Side-chain swaps in a minibinder against an Acinetobacter LprI domain

A tyrosine on a loop between helices is the landmark of this site on the target, an Acinetobacter protein containing a lysozyme inhibitor LprI N-terminal domain. The binder is a 73-residue miniprotein. All structures and binding effects described here come from computation, and none has been measured.

Target sequence: MISAQAAAIAQQGYSETYTRCINHAYGQTEVLQKCVDQELKQHKKRLKKSYRDYYKVSGQHQANVIQQYELWERRVQSQCYTAMDNQFGRLQQSRCILAQVIEQANYYGTRYIP

Starting binder sequence: QEFESVSEEEREEALQQVRFIFSLYKENKVDPRYSEEERIRLMAKNFKKELPPEIAEALSDELEEILRELMNQ

Predicted starting complex, target first:
């Protein structure tokens, strides 16, 4: 019973702070952008740590870990960055990046390498 | 006639923006300070301010109903 909650903490989604921030914005794009940016900052820290921890235990696969991270970065660039030059486009880009960062941090945080 | 001054492409792009913003709310569902109708009206008010005026006018009659339909999914 305790182990299920510990596993859920290791696989993180959007925080309660982010969720509350979004729900109080009511479509105000500047407020939504702030909610996303704050959450992204936290999950970028988590990704950095989870990537480093994963890299440290990869042994002779460390070169592959670096290559996969670089491929992930290119995928984020192609999927999330657009030519749209307005507030909705910036919000969409930031939210796309946030989803990708959360997913990747979870990937490193839950992957087991023997 | 004035309604026709906004192209269908412009209208659909605005609706995609509405759907995108609403998708953020579906991740957390509830603000206990407001009724469902109050939330719909507040979101519609803010969307009208965020959109170009001609698009906001073109959507004005249907925006609350679109939000209500999305909320019931």
């Amino acid at each position: 019973m305790i182990s299920a909650q510990a596993a859920a903490i290791a696989q993180q989604g959007y925080s309660e702070t982010y969720t509350r921030c979004i729900n109080h914005a009511y479509g105000q794009t500047e407020v939504l952008q702030k909610c996303v940016d704050q959450e992204l900052k936290q999950h970028k820290k988590r990704l950095k740590k989870s990537y480093r921890d994963y890299y440290k235990v990869s042994g002779q696969h460390q070169a592959n870990v670096i290559q996969q991270y670089e491929l992930w970065e290119r995928r984020v660039q192609s999927q999330c960055y657009t030519a749209m030059d307005n507030q909705f486009g910036r919000l969409q880009q930031s939210r796309c990046i946030l989803a990708q960062v959360i997913e990747q941090a979870n990937y490193y945080g839950t992957r087991y390498i023997p | 006639q004035e309604f026709e001054s906004v192209s269908e492409e412009e209208r659909e792009e605005a609706l995609q923006q509405v759907r995108f913003i609403f998708s953020l709310y579906k991740e957390n569902k509830v603000d206990p300070r407001y009724s469902e109708e109050e939330r719909i009206r507040l979101m519609a008010k803010n969307f009208k301010k965020e959109l170009p005026p001609e698009i906001a006018e073109a959507l004005s009659d249907e925006l609350e109903e679109i939000l209500r339909e999305l909320m019931n999914q």

The tyrosine is target Y26, initially surrounded by binder Y25, D31, Y34, R39, L42 and M43. The binder's first helix lies across target I22, L32, F88, L91, Q92 and R95. Every swap is made in the binder, and each design is built on and compared with the baseline, the best design up to that point.

Design 1. With E50Q introduced in the second helix, the binder's predicted affinity rises. The glutamate hydrogen-bonds to target T29, through both side chain and backbone, and to target Q87. Glutamine keeps the T29 bonds, gives up Q87, lies against target Q28 and adds a bond to the backbone of target G27. An amide can donate a hydrogen bond where a carboxylate cannot, which may suit this loop. E50Q joins the baseline.

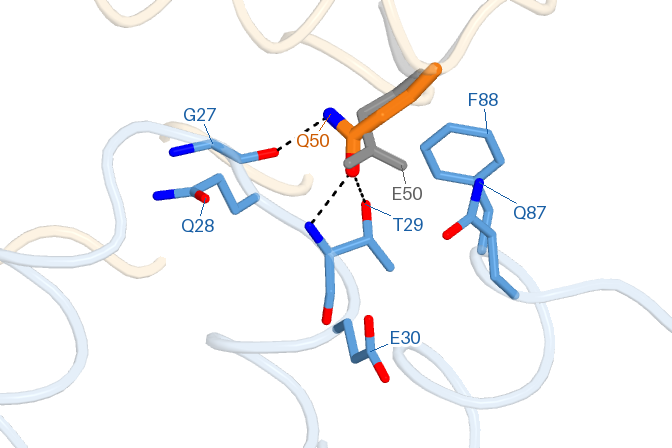
E50Q near target G27, Q28, T29 and Q87, with the old side chain gray, the new one orange and target residues blue. The close-ups each come from a single predicted structure, whose polar contacts are dashed; the text counts only contacts that most of the models share.

Design 2. The modelled effect of N28V on target engagement is a large improvement. The asparagine, in the loop after the first helix, only grazes target T19, whereas valine nestles against target Y18, T19 and I22, a largely nonpolar patch that probably prefers its methyl groups. Elsewhere, binder L24 reaches target L91, binder E27 bonds to target Y14, and binder D31 trades its bond to target Y26 for a backbone bond to target N23. N28V is carried forward.

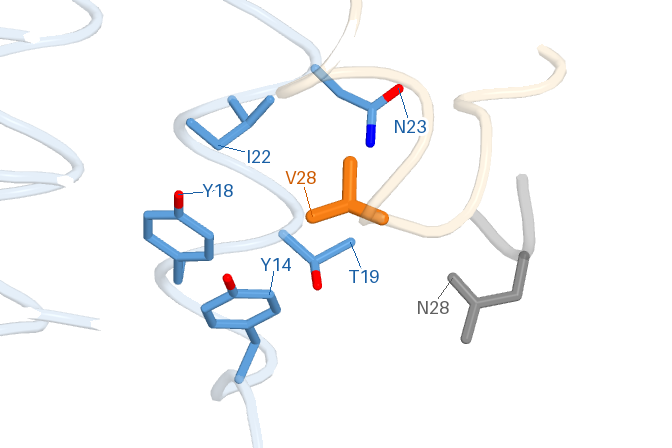
N28V beside target Y18, T19 and I22, with the old binder laid onto the new pose.

Design 3. For L42I, the prediction is essentially no change in binding. Either side chain rests against target Y26 from the second helix, so the ring seems indifferent to where its partner branches. Binder Y34 shifts from target Y26 to H24, taking over a hydrogen bond from binder R33. The baseline keeps leucine.

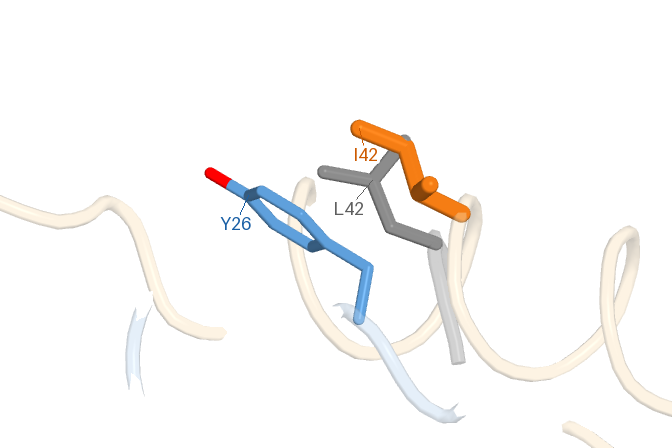
L42I next to target Y26.

Design 4. With E27M in place, computed affinity falls sharply. The glutamate, in the first helix, hydrogen-bonds to target Y14 and forms a salt bridge with target R95. Uncharged methionine does neither and instead touches target I9. The binder also loses the contacts of L24 with target L91, V28 with target Y18 and D31 with target N23, suggesting that the carboxylate helps position this whole stretch. The swap is dropped.

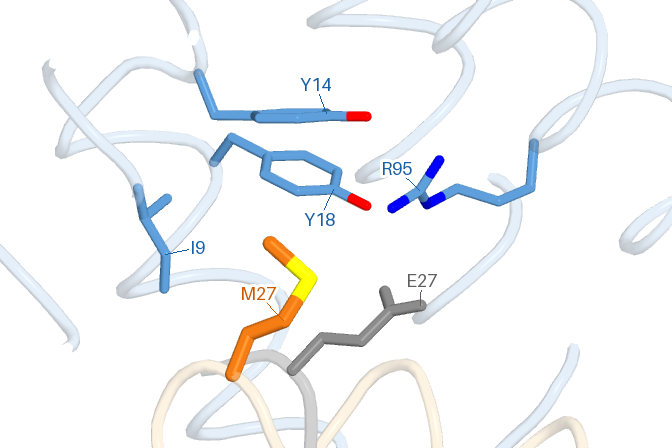
E27M with target I9, Y14, Y18 and R95.

Design 5. Target engagement with Q17L is predicted to be comparable to the baseline. Glutamine and leucine both lie against target F88 from the first helix, and the more hydrophobic side chain finds no new partner. Binder F20 loses touch with target R95, and binder Y34 again moves to target H24. The baseline stands.

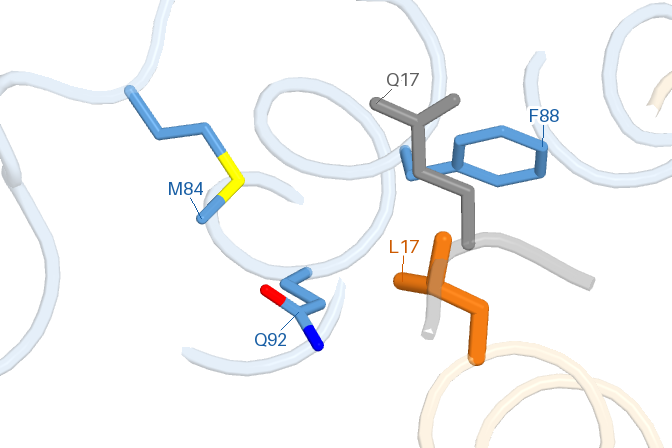
Q17L near target M84, F88 and Q92.

Design 6. The predicted result of Y25F is much weaker binding. In the baseline model this first-helix tyrosine only brushes target I22 and N23, and phenylalanine settles against target Y26, which does little to explain the loss. In the starting model, however, the tyrosine bonds to the backbone of target I22, Y26 and G27, so its hydroxyl may matter. The binder's L24, E27 and V28 also lose their links to target L91, Y14 and Y18, respectively. Tyrosine stays.

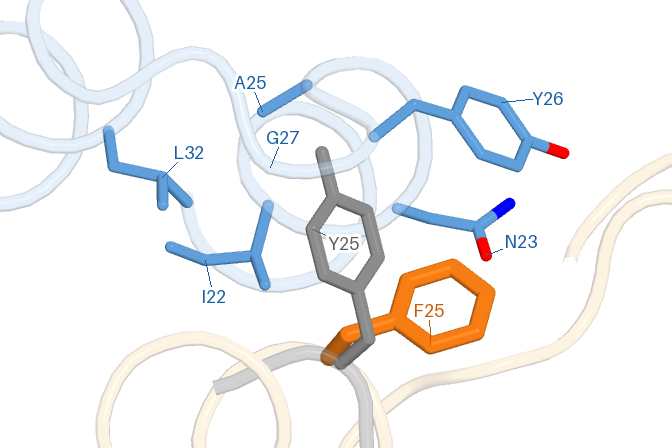
Y25F among target I22, N23, Y26 and G27.

Design 7. With F20Y introduced, modelled affinity drops steeply. The phenylalanine, in the first helix, covers target L91, Q92 and R95. Tyrosine bonds to the Q92 backbone but leaves L91, as does binder L24. Satisfying the hydroxyl may pull the ring from its hydrophobic seat, and a new bond from binder S23 to target R95 does not compensate. The swap is not kept.

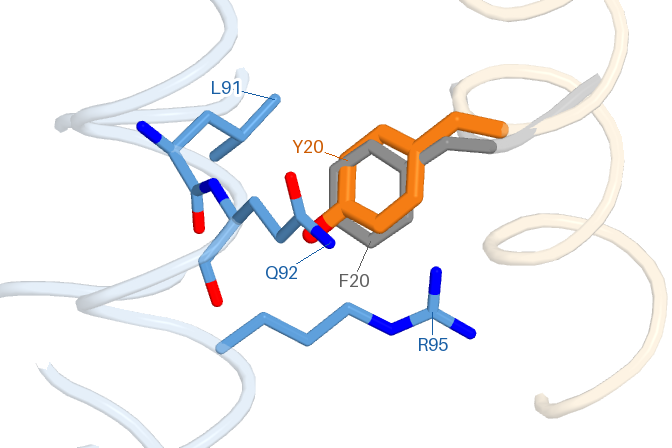
F20Y against target L91, Q92 and R95.

Design 8. Q17A leaves computed engagement about level with the baseline. Even alanine reaches target F88, and binder L51 now touches that ring too. The glutamine's length and amide therefore appear dispensable. The baseline is unchanged.

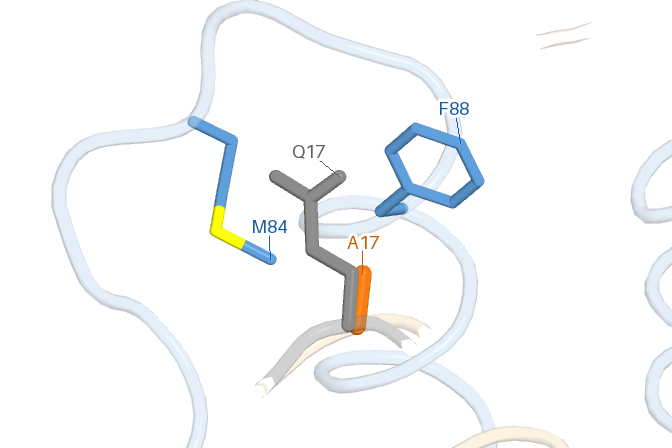
Q17A beside target M84 and F88.

Design 9. For E13Q, no appreciable effect on binding is predicted. Neither residue makes a lasting contact with the target from this early part of the first helix, so removing the charge probably has little to act on. The swap is set aside.

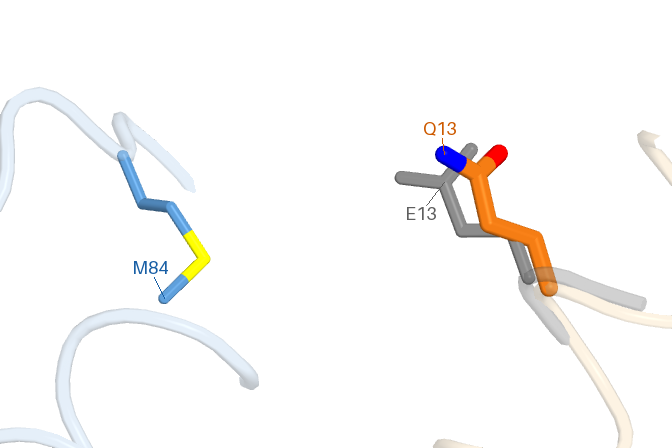
E13Q with target M84.

Design 10. With E27G in the binder, predicted affinity falls far below the baseline. Glycine has no side chain to engage target Y14 or R95, and binder L24, V28 and D31 lose the same contacts as with methionine. Glycine may also loosen the helix, but the similar result with helix-friendly methionine points to the missing carboxylate. Glutamate is retained.

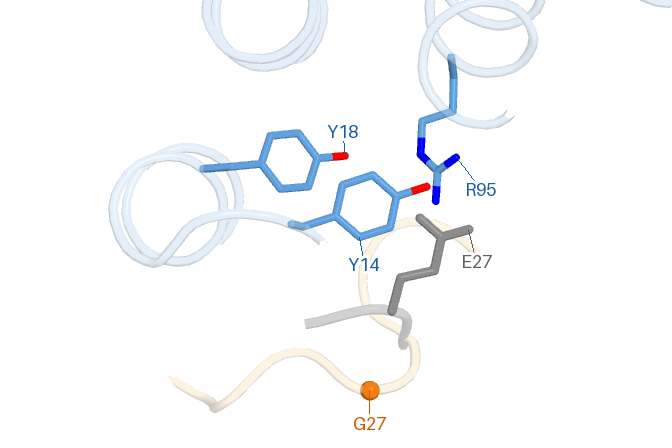
E27G near target Y14, Y18 and R95.

Design 11. The joint effect of Y25F and E27A on modelled engagement is a large reduction. Alanine gives up the bonds to target Y14 and R95. The phenylalanine now sits among target I22, L32, V36, L91 and R95, while binder L24 loses L32 and L91, as though displaced. This extensive hydrophobic contact does not rescue the design. Both positions have proved sensitive alone, and the loss cannot be divided between them. Neither swap is kept.

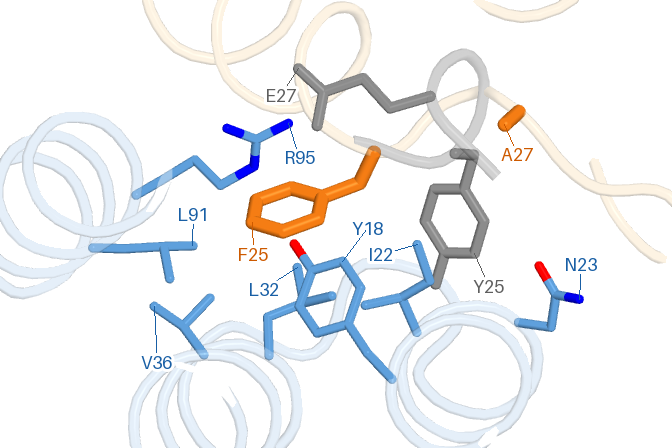
Y25F and E27A with target I22, L32, V36, L91 and R95.

Design 12. L24M is predicted to make little difference to binding. Methionine occupies the leucine's place against target L32, L91 and R95, and binder F20 picks up target F88. This hollow seems to accept either aliphatic side chain of roughly this size. Leucine remains in the baseline.

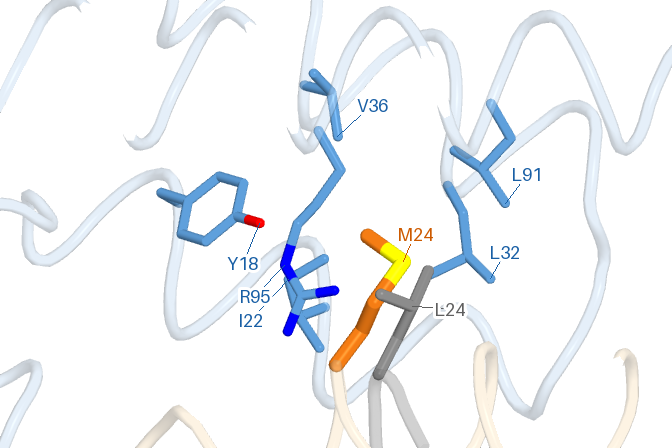
L24M among target L32, L91 and R95.

Design 13. With Q17V and F47L introduced together, computed affinity rises. Valine keeps the contact with target F88, while in the second helix leucine only skims target G27, where the phenylalanine rested. Binder Y34 replaces binder R33 in bonding to target H24, and binder I21 leaves target F88. These contacts do not explain the gain, and neither swap is tested alone to earn the credit. Both enter the baseline.

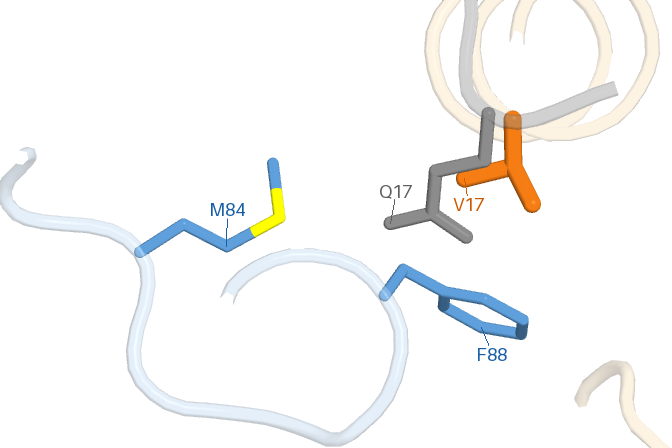
Q17V beside target M84 and F88.

Design 14. D31N greatly reduces predicted engagement relative to the baseline. The aspartate, in the binder's loop, bonds through its backbone to target N23, which asparagine scarcely reaches. Bonds from binder Y34 to target H24 and from binder R39 to target N23 also vanish. Since the direct bond involves the main chain, the carboxylate may act indirectly, by holding the loop in shape. Aspartate stays.

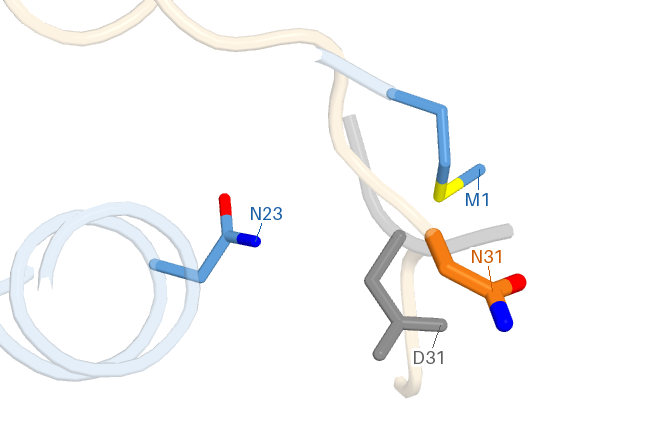
D31N with target M1 and N23.

Design 15. The prediction for V30P is nearly unchanged binding. Valine and proline each make only glancing contact with target N23, and the binder's loop apparently accommodates the more rigid residue. The baseline keeps valine.

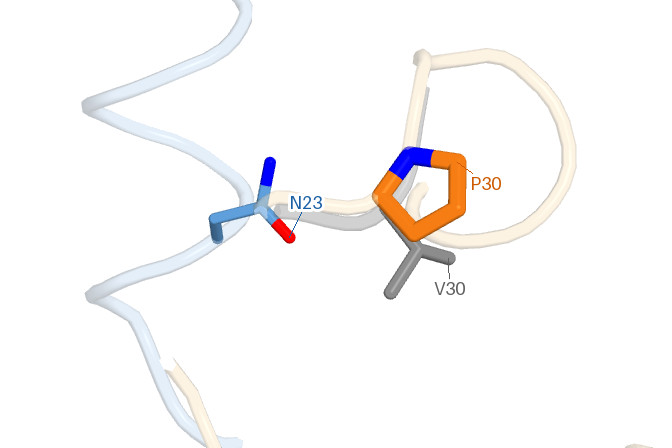
V30P next to target N23.

Design 16. With K29P introduced, modelled affinity holds steady. Proline preserves this loop position's backbone bond to target N23 and adds contact with target T19, while binder D31 settles against N23. A bond through the backbone carbonyl would need no particular side chain, which may account for the tolerance. The swap is not adopted.

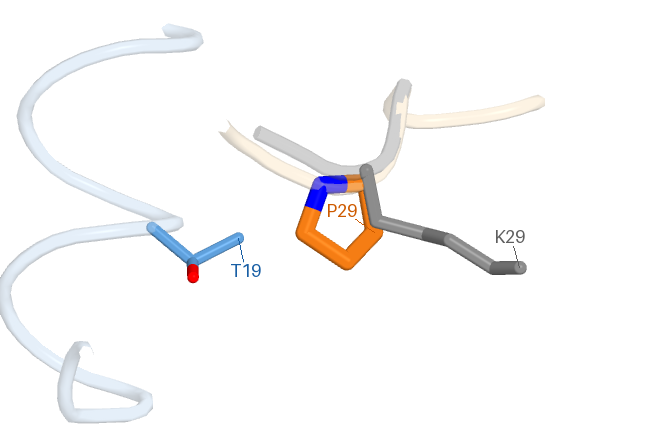
K29P beside target T19.

Design 17. Q50E, which restores the starting residue, lowers computed engagement. Glutamate keeps the hydrogen bonds to target T29 and the contact with target F88, and lies against target Q28, but loses the bond to the backbone of target G27. This mirrors design 1 and supports the inference that a hydrogen-bond donor is useful here. Glutamine is retained.

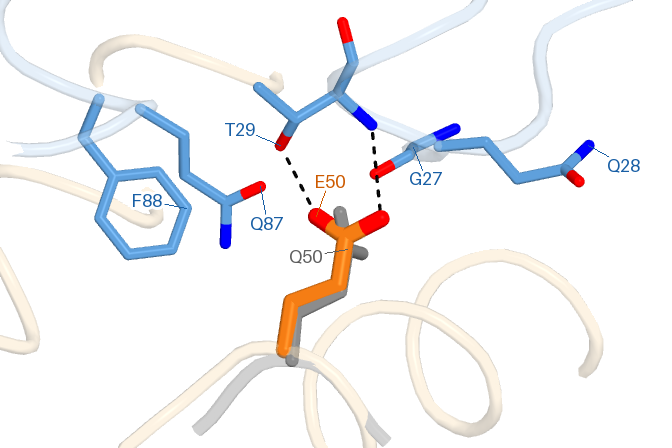
Q50E among target G27, Q28, T29 and F88.

Design 18. For K29P combined with L42I, predicted binding is about the same as the baseline. Proline again touches target T19 and keeps the backbone bond to target N23, and isoleucine takes the leucine's place against target Y26. Binder Y25 shifts from target N23 toward G27. The swaps are neutral together, as they are apart, and neither is kept.

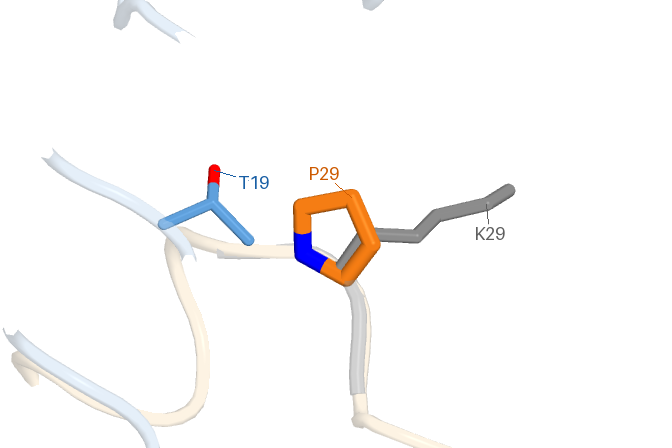
K29P near target T19.

The best design overall is design 13, which carries Q17V, N28V, F47L and E50Q. It is predicted to bind far better than the starting binder, and its interface is modelled with confidence.

Final binder sequence: QEFESVSEEEREEALQVVRFIFSLYKEVKVDPRYSEEERIRLMAKNLKKQLPPEIAEALSDELEEILRELMNQ

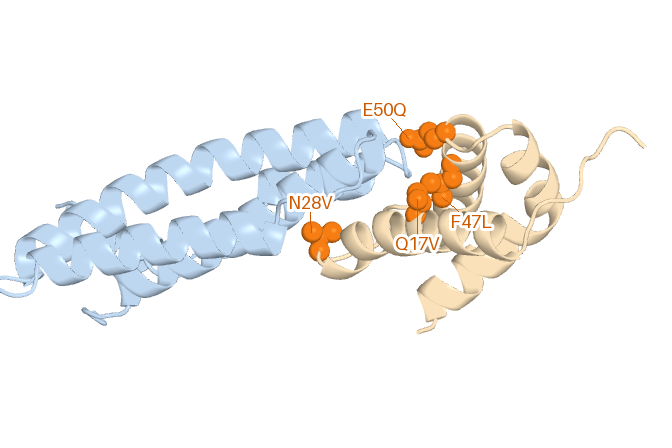
The final complex, with the target pale blue, the binder pale orange and side chains that differ from the start as orange spheres.

The predictions favor a binder that pairs hydrophobic cover with well-placed polar groups. Binder position 28 does best with valine against target Y18, T19 and I22, position 20 with phenylalanine over target L91, Q92 and R95, and position 24 with leucine or methionine against target L32 and L91. Target Y26 is flanked by binder R39, M43 and either leucine or isoleucine at 42. Among the binder's polar residues, the models favor glutamate at 27 for target Y14 and R95, aspartate at 31 beside target N23, and glutamine at 50 for target G27 and T29. They also favor tyrosine at 25, which in the final model bonds to the backbone of target I22, Y26 and G27.

Binder positions 13, 17, 29 and 30 tolerate the swaps tried, and V17 with L47 is favored as a pair. The changes to avoid in the binder, on these predictions, are removing the carboxylate at 27 or 31, removing the hydroxyl at 25, adding one at 20, and returning to asparagine at 28 or glutamate at 50.